# Nanobody swaps against a Bacillales release factor domain

Target, a peptide chain release factor domain-containing protein from Bacillales: MKTMLDRLKSIEERYEKLNEYLSDPEVVNDPTKLREYSKEQSDIQETVEVYRQYRAAYDQLNDAKAMLEEKLDAEMRDMVKEEISELTEETERLEDELKILLIPKDPNDNKNVIVEVRGAAGGEEAALFCRKPLPHVQSLC

Starting nanobody: QVQLQESGGGLVQPGGSLRLSCAASGTIEDLYYVGWYRQAPGKERELVASITSRGRTLYAESVEGRFTISRDNVKNTLYLQMNSLKPEDTAMYYCRDYRSKSWGQGTQVTVSS

Predicted complex (target, then binder):
Amino acid sequence: MKTMLDRLKSIEERYEKLNEYLSDPEVVNDPTKLREYSKEQSDIQETVEVYRQYRAAYDQLNDAKAMLEEKLDAEMRDMVKEEISELTEETERLEDELKILLIPKDPNDNKNVIVEVRGAAGGEEAALFCRKPLPHVQSLC
Amino acid sequence: QVQLQESGGGLVQPGGSLRLSCAASGTIEDLYYVGWYRQAPGKERELVASITSRGRTLYAESVEGRFTISRDNVKNTLYLQMNSLKPEDTAMYYCRDYRSKSWGQGTQVTVSS
Repeated sequence: MKTMLDRLKSIEERYEKLNEYLSDPEVVNDPTKLREYSKEQSDIQETVEVYRQYRAAYDQLNDAKAMLEEKLDAEMRDMVKEEISELTEETERLEDELKILLIPKDPNDNKNVIVEVRGAAGGEEAALFCRKPLPHVQSLC
Repeated sequence: QVQLQESGGGLVQPGGSLRLSCAASGTIEDLYYVGWYRQAPGKERELVASITSRGRTLYAESVEGRFTISRDNVKNTLYLQMNSLKPEDTAMYYCRDYRSKSWGQGTQVTVSS
């Protein structure tokens, strides 16, 4: 969980940096940079949105738990307990969603399987090997 | 310290409506756990409505369906919309911030013919 949170913080920082770049006239007036930064921003936007929801829900959960350490009337105590139950379920759901969103669109999806070919008639050939893509991965060779 | 100031009370006929406001100031981040209480002469202060950080609401049975609690955390303000008012709703209404344990000074609501 700590390592996942560090990755998510870095992704959010990158998202904010991309927002700055996409407002820069030098970038906006450069079709290649504009396209590249816009694509990167779009690729991580859902992760950032879900991370922000998770962070808010986690903070609310901690606040709700802290309220139970206070003297509360019975009606508010019951309501805080119900909120803790809901926030626990929500933080778990968001955590699971973030784990899925953080599965890389696998750098190895961009690699093809490389096949070495050797001639039986006494020649040798150097061949480029490409690894075949796995499910949900992109290949490049 | 959080400071709470209620407003919007007054005299209204039975069946009428009022909207109470509670403005929060001081060292306040958000109105996460807040509510409305009321106290009629000779009675104990009672819960009217509460709202949590996630928007879960709780109403006293005597006001459910007639009153609506809401909040605007951009303005740090808590509201109570009171419809179909009855004479038994006559009381001093107080805003409560549970986290700071702060009370407002109250706003009088009087429902009379």

The site was mostly helical, with a hydrophobic patch (target Ala64, Met67, Met76, Met79, Val80) among acidic residues, including Asp63, Glu70, Glu83, Glu86 and Glu90. Numbering is sequential along each chain, not an antibody scheme. All structures and binding effects here were computed, and none was measured in a laboratory.

## 1. Positions 33 and 50

This mutant had asparagine in place of Tyr33 (CDR1) and arginine in place of Ser50 (CDR2). Tyr33 had lain against target Ala64, Met67 and Val80 and hydrogen-bonded to Glu83, while Ser50 grazed Met76 and Met79. Swapped into the starting design, the pair impaired predicted binding. No reliable pose emerged. Losing the ring or putting charge beside the methionines could have been responsible.

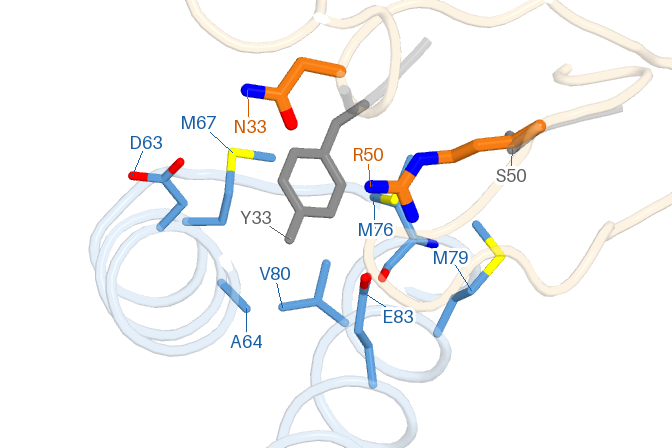
Asn33 and Arg50 laid onto the earlier pose near target Met67, Met79 and Glu83, with old side chains gray, new ones orange and target residues blue. In every panel, a dashed line is a polar contact in that particular model; the text follows the consensus of the predictions, so the two can differ.

## 2. Position 99

Proline went in place of Arg99 (CDR3), which had only brushed target Asp63 and Met67. Once this swap was made, the modelled interaction was greatly strengthened, giving a new running best. Pro99 rested against Asp63, and binder Leu47 and Arg54 picked up target Met76 and Glu86, respectively. Proline may have stiffened the loop in a useful shape.

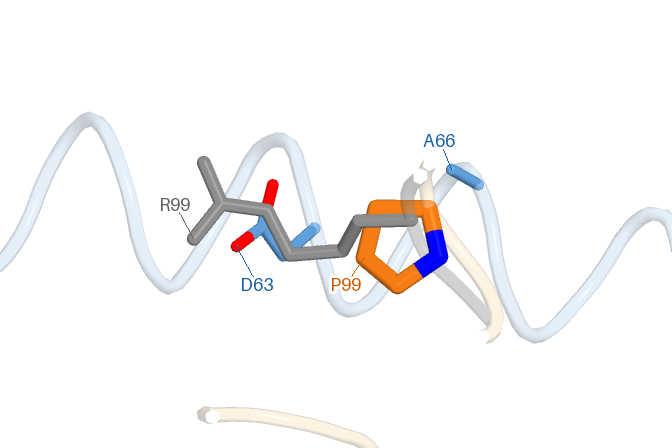
Proline in place of Arg99 near target Asp63 and Ala66, with the old binder laid onto the new pose.

## 3. Positions 32 and 98

The swaps were lysine in place of Tyr32 (CDR1) and alanine in place of Tyr98 (CDR3). Tyr32 had touched target Asp59 and Gln60, and Tyr98 had touched Met67 and Glu70. Against the running best, the mutant was predicted to bind far more weakly. Its placement was uncertain, and either lost ring could have mattered.

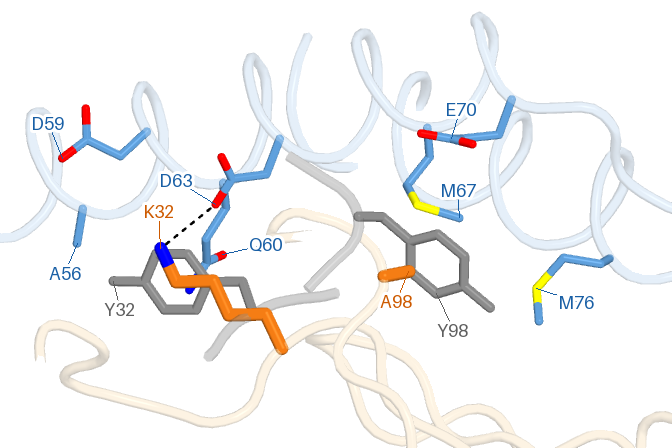
Lys32 and Ala98 with target Asp59, Gln60, Met67 and Glu70.

## 4. Positions 32 and 98

This mutant had phenylalanine in place of Tyr32 and serine in place of Tyr98, altering the same contacts. Swapped into the running best, they sharply impaired predicted binding. No dependable pose was found, so keeping a ring at 32 was apparently not enough in this pairing.

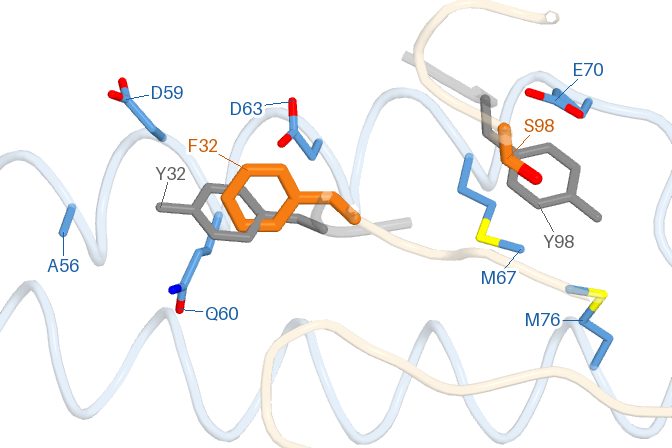
Phe32 and Ser98 with target Asp59, Gln60, Met67 and Glu70.

## 5. Positions 33 and 98

Glutamine went in place of Tyr33, which had touched target Asp63, Ala64, Met67 and Glu83, and phenylalanine in place of Tyr98, beside Met67 and Glu70. With both made, the modelled interaction was severely undermined. The pose was unresolved. Glutamine perhaps could not reproduce tyrosine's broad packing, though neither swap was tried alone.

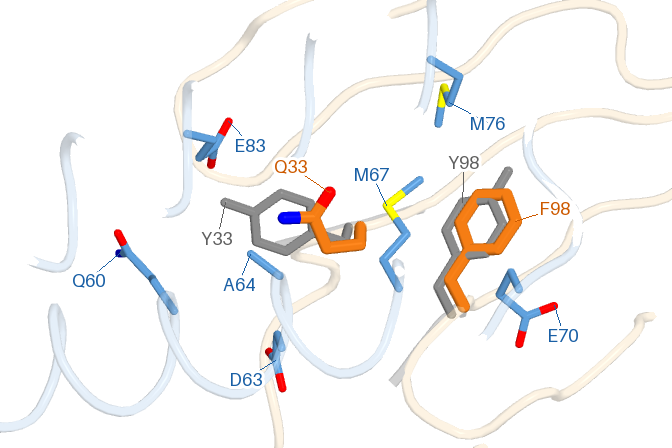
Gln33 and Phe98 with target Ala64, Met67, Glu70 and Glu83.

## 6. Position 32

Arginine went in place of Tyr32, the neighbor of target Asp59 and Gln60. Compared with the running best, the mutant was expected to bind more weakly. Arg32 formed a salt bridge with Asp63 but left both old partners, and binder Ser53 lost its Gln60 contact and Glu83 hydrogen bond. The new charge pair apparently did not repay those losses.

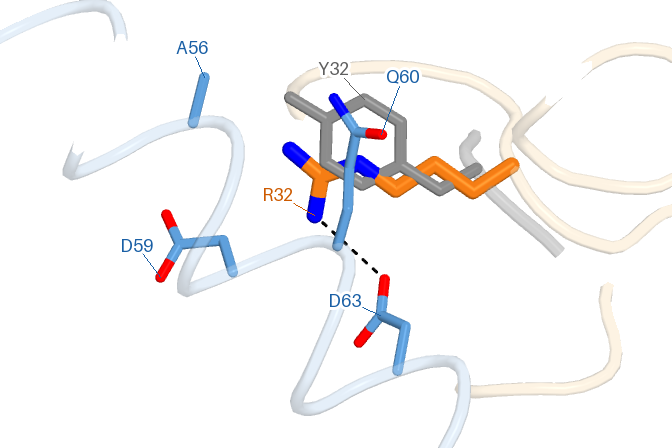
Arginine in place of Tyr32 with target Asp59, Gln60 and Asp63.

## 7. Positions 58, 96 and 99

The mutant had proline in place of Leu58 (CDR2), lysine in place of Arg96 (CDR3) and alanine in place of Pro99. The old residues had met, respectively, target Glu75, Met76 and Met79; Glu70; and Asp63. Swapped into the running best, the trio impaired predicted binding. Most of those contacts survived, but Pro58 lost Glu75, and binder residues 33, 53 and 54 each lost a contact with Glu83, possibly loosening the grip.

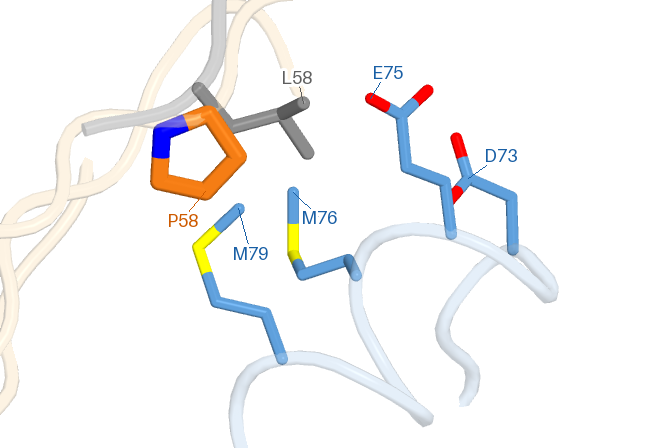
Proline in place of Leu58 with target Glu75, Met76 and Met79.

## 8. Positions 32, 53 and 54

Histidine went in place of Tyr32, with threonine in place of Ser53 and lysine in place of Arg54 in CDR2. Tyr32 had touched target Asp59 and Gln60, Ser53 had hydrogen-bonded to Gln60 and Glu83, and Arg54 had engaged Glu83, Glu86 and Glu90. Once these were made, the modelled interaction was strengthened, and the mutant became the running best.

His32 kept both neighbors and added a hydrogen bond to Asp63. Thr53 held Gln60, while Lys54 lay along Glu83 and Leu87 and paired with Glu90. Histidine's compact polar ring plausibly suited the acidic surface, but the credit belonged to the set.

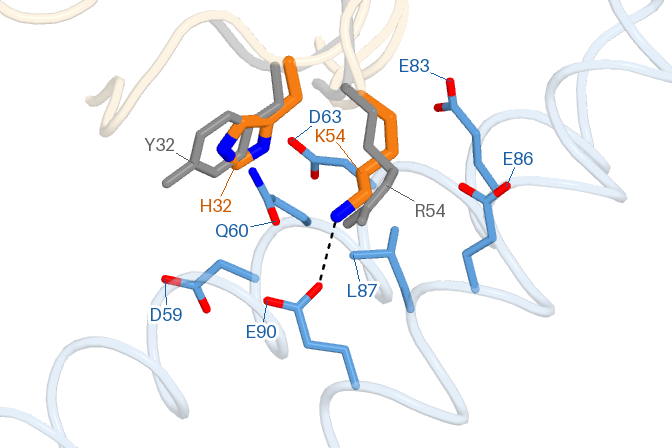
His32 and Lys54 with target Asp63, Glu83, Leu87 and Glu90.

## 9. Positions 32 and 99

The swaps were leucine in place of His32 and glutamine in place of Pro99, both of which had touched target Asp63. Against the running best, predicted binding was much weaker. Leu32 lost the Asp63 hydrogen bond and the Asp59 and Gln60 contacts, and Gln99 moved to Met67. Lost polar bonding and a looser loop may both have contributed.

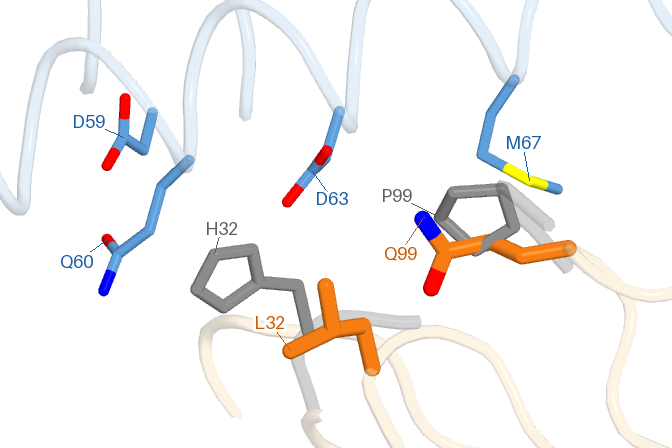
Leu32 and Gln99 with target Asp59, Gln60, Asp63 and Met67.

## 10. Positions 52, 54 and 56

CDR2 received lysine in place of Thr52, asparagine in place of Lys54 and aspartate in place of Arg56. Thr52 had hydrogen-bonded to target Glu83, Lys54 had paired with Glu90, and Arg56 with Glu82, Glu83 and Glu86. Swapped into the running best, they greatly impaired predicted binding. The pose changed: Lys52 paired with Glu83, Asn54 skimmed Gln60 and Asp63, and Asp56 held nothing steadily. The glutamates probably repelled the aspartate.

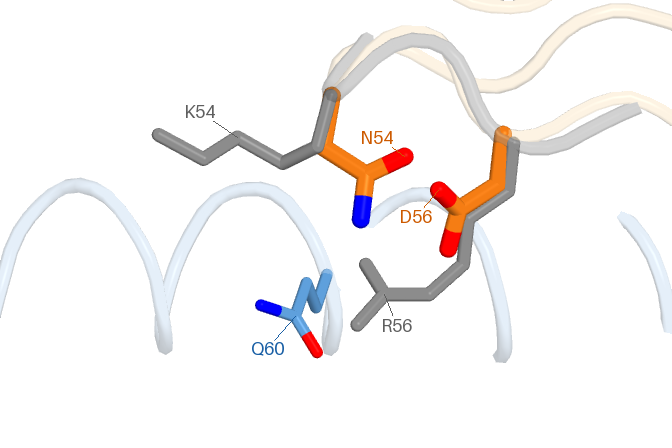
Asn54 and Asp56 with target Gln60, the old binder laid onto the new pose.

## 11. Positions 32, 56 and 98

Asparagine went in place of His32, aspartate in place of Arg56 and leucine in place of Tyr98. Their partners had included target Asp63, the glutamate cluster and Met67, respectively. With these made, the modelled interaction was severely undermined. No trustworthy pose remained, and charge reversal at 56 was again a suspect.

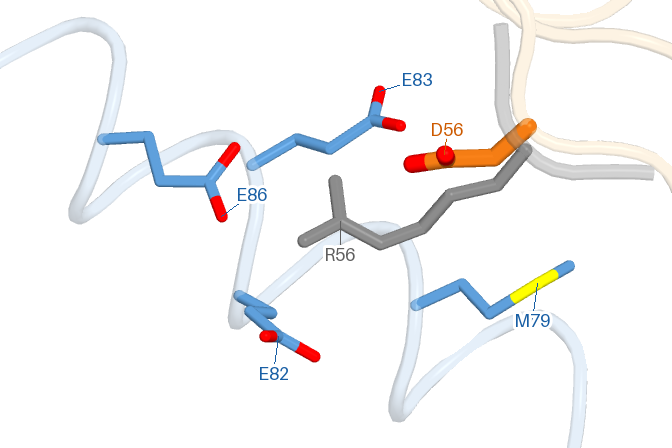
Aspartate in place of Arg56, laid onto the earlier pose by target Met79, Glu82, Glu83 and Glu86.

## 12. Position 54

Arginine returned in place of Lys54, which had touched target Glu83 and Leu87 and paired with Glu90. Relative to the running best, the mutant was predicted to bind far more weakly. Arg54 added an Glu86 salt bridge and a backbone hydrogen bond to Glu83, while binder Thr53 lost its bond to Gln60. These contacts did not explain so large a drop.

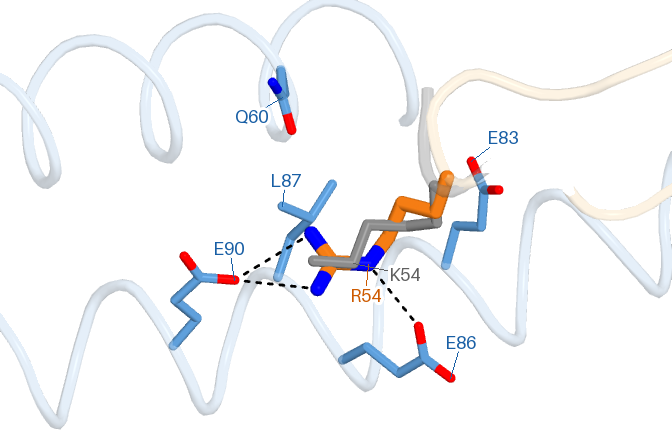
Arginine in place of Lys54 with target Gln60, Glu83, Glu86 and Glu90.

## 13. Positions 33 and 98

This mutant had phenylalanine in place of Tyr33, a hydrogen-bond donor to target Glu83, and tryptophan in place of Tyr98, beside Met67. Swapped into the running best, they strongly impaired predicted binding. Phe33 still packed but could not donate that bond, Trp98 also reached Met76, and binder His32 lost its bond to Asp63. The missing hydroxyl or added bulk may have shifted the fit.

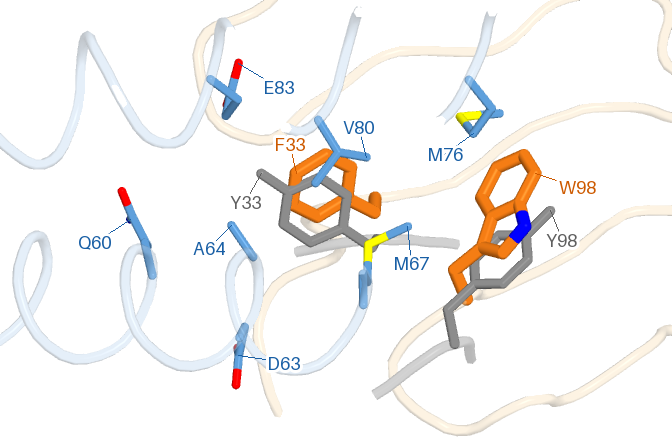
Phe33 and Trp98 with target Asp63, Met67, Met76 and Glu83.

## 14. Position 98

Arginine went in place of Tyr98, which had rested on target Met67. Once it was in, the modelled interaction was undermined. Arg98 kept Met67 but found no salt bridge, and binder Thr53 traded its Gln60 hydrogen bond for a backbone bond to Glu83. An unpaired charge probably suited this hydrophobic spot poorly.

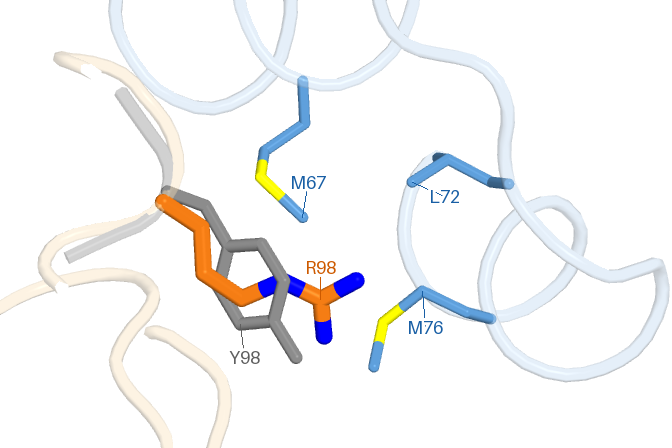
Arginine in place of Tyr98 with target Met67, Leu72 and Met76.

## 15. Positions 98 and 100

CDR3 received asparagine in place of Tyr98, beside target Met67, and arginine in place of Ser100, which had no lasting contact. Against the running best, the mutant was predicted to bind tighter, and it took over that role. Asn98 kept Met67, binder Pro99 also reached it, and Arg100 formed a salt bridge with Asp63. That bridge plausibly helped, though neither swap was isolated.

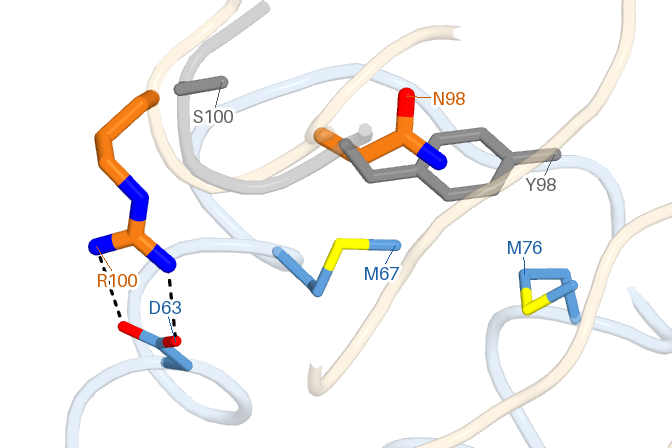
Asn98 and Arg100 with target Asp63, Met67 and Met76.

## 16. Positions 52 and 100

Isoleucine went in place of Thr52, which had hydrogen-bonded to target Glu83, and leucine in place of Arg100, the partner of Asp63. Swapped into the running best, they greatly impaired predicted binding. No convincing pose emerged, perhaps because neither hydrocarbon side chain could bond to a carboxylate.

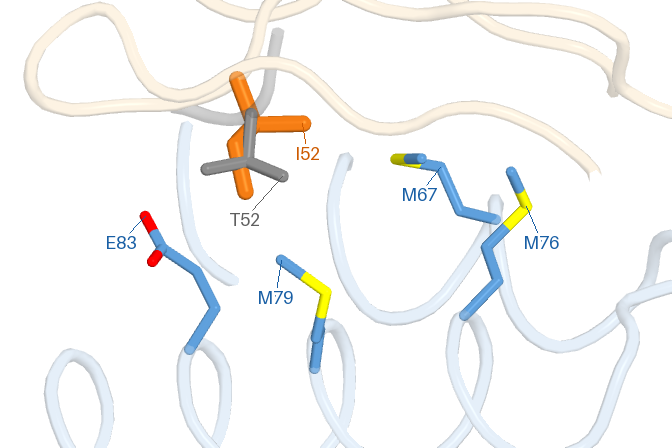
Isoleucine in place of Thr52 with target Met79 and Glu83.

## What the predictions favored

Mutant 15 was the overall best: QVQLQESGGGLVQPGGSLRLSCAASGTIEDLHYVGWYRQAPGKERELVASITTKGRTLYAESVEGRFTISRDNVKNTLYLQMNSLKPEDTAMYYCRDNPRKSWGQGTQVTVSS

It carried His32, Thr53, Lys54, Asn98, Pro99 and Arg100, had a confidently modelled interface, and was predicted to bind far better than the start.

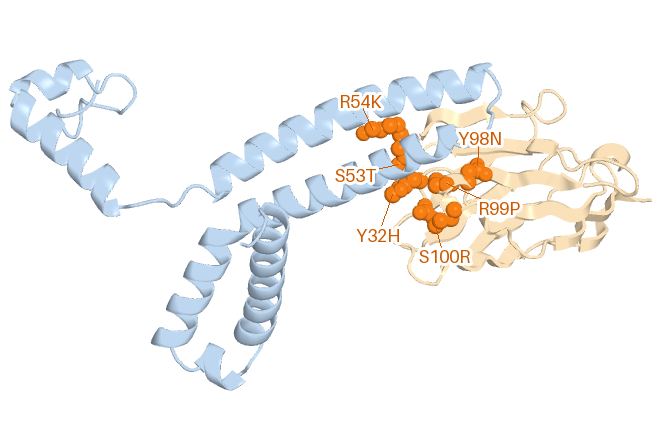
The final complex, with the target pale blue, the binder pale orange and side chains differing from the start as orange spheres.

The predictions favored hydrogen-bond donors and well-placed positive charges facing the target's acids. Binder Tyr33 and Thr52 bonded to target Glu83, and His32 and Arg100 engaged Asp63. Lys54 paired with Glu90, Arg56 with Glu82, Glu83 and Glu86, and Arg96 with Glu70. Uncharged side chains covered the methionines: Tyr33, Asn98 and Pro99 on Met67, and Leu58 on Met76. Proline at 99 was the only swap shown to help on its own.

The predictions disfavored mutants that replaced Tyr33 or Thr52 or put aspartate at 56, although each carried other swaps too. They also argued against adding arginine simply because the target was acidic: as a lone swap at 32, 54 or 98, it weakened modelled binding, even where it made a new salt bridge.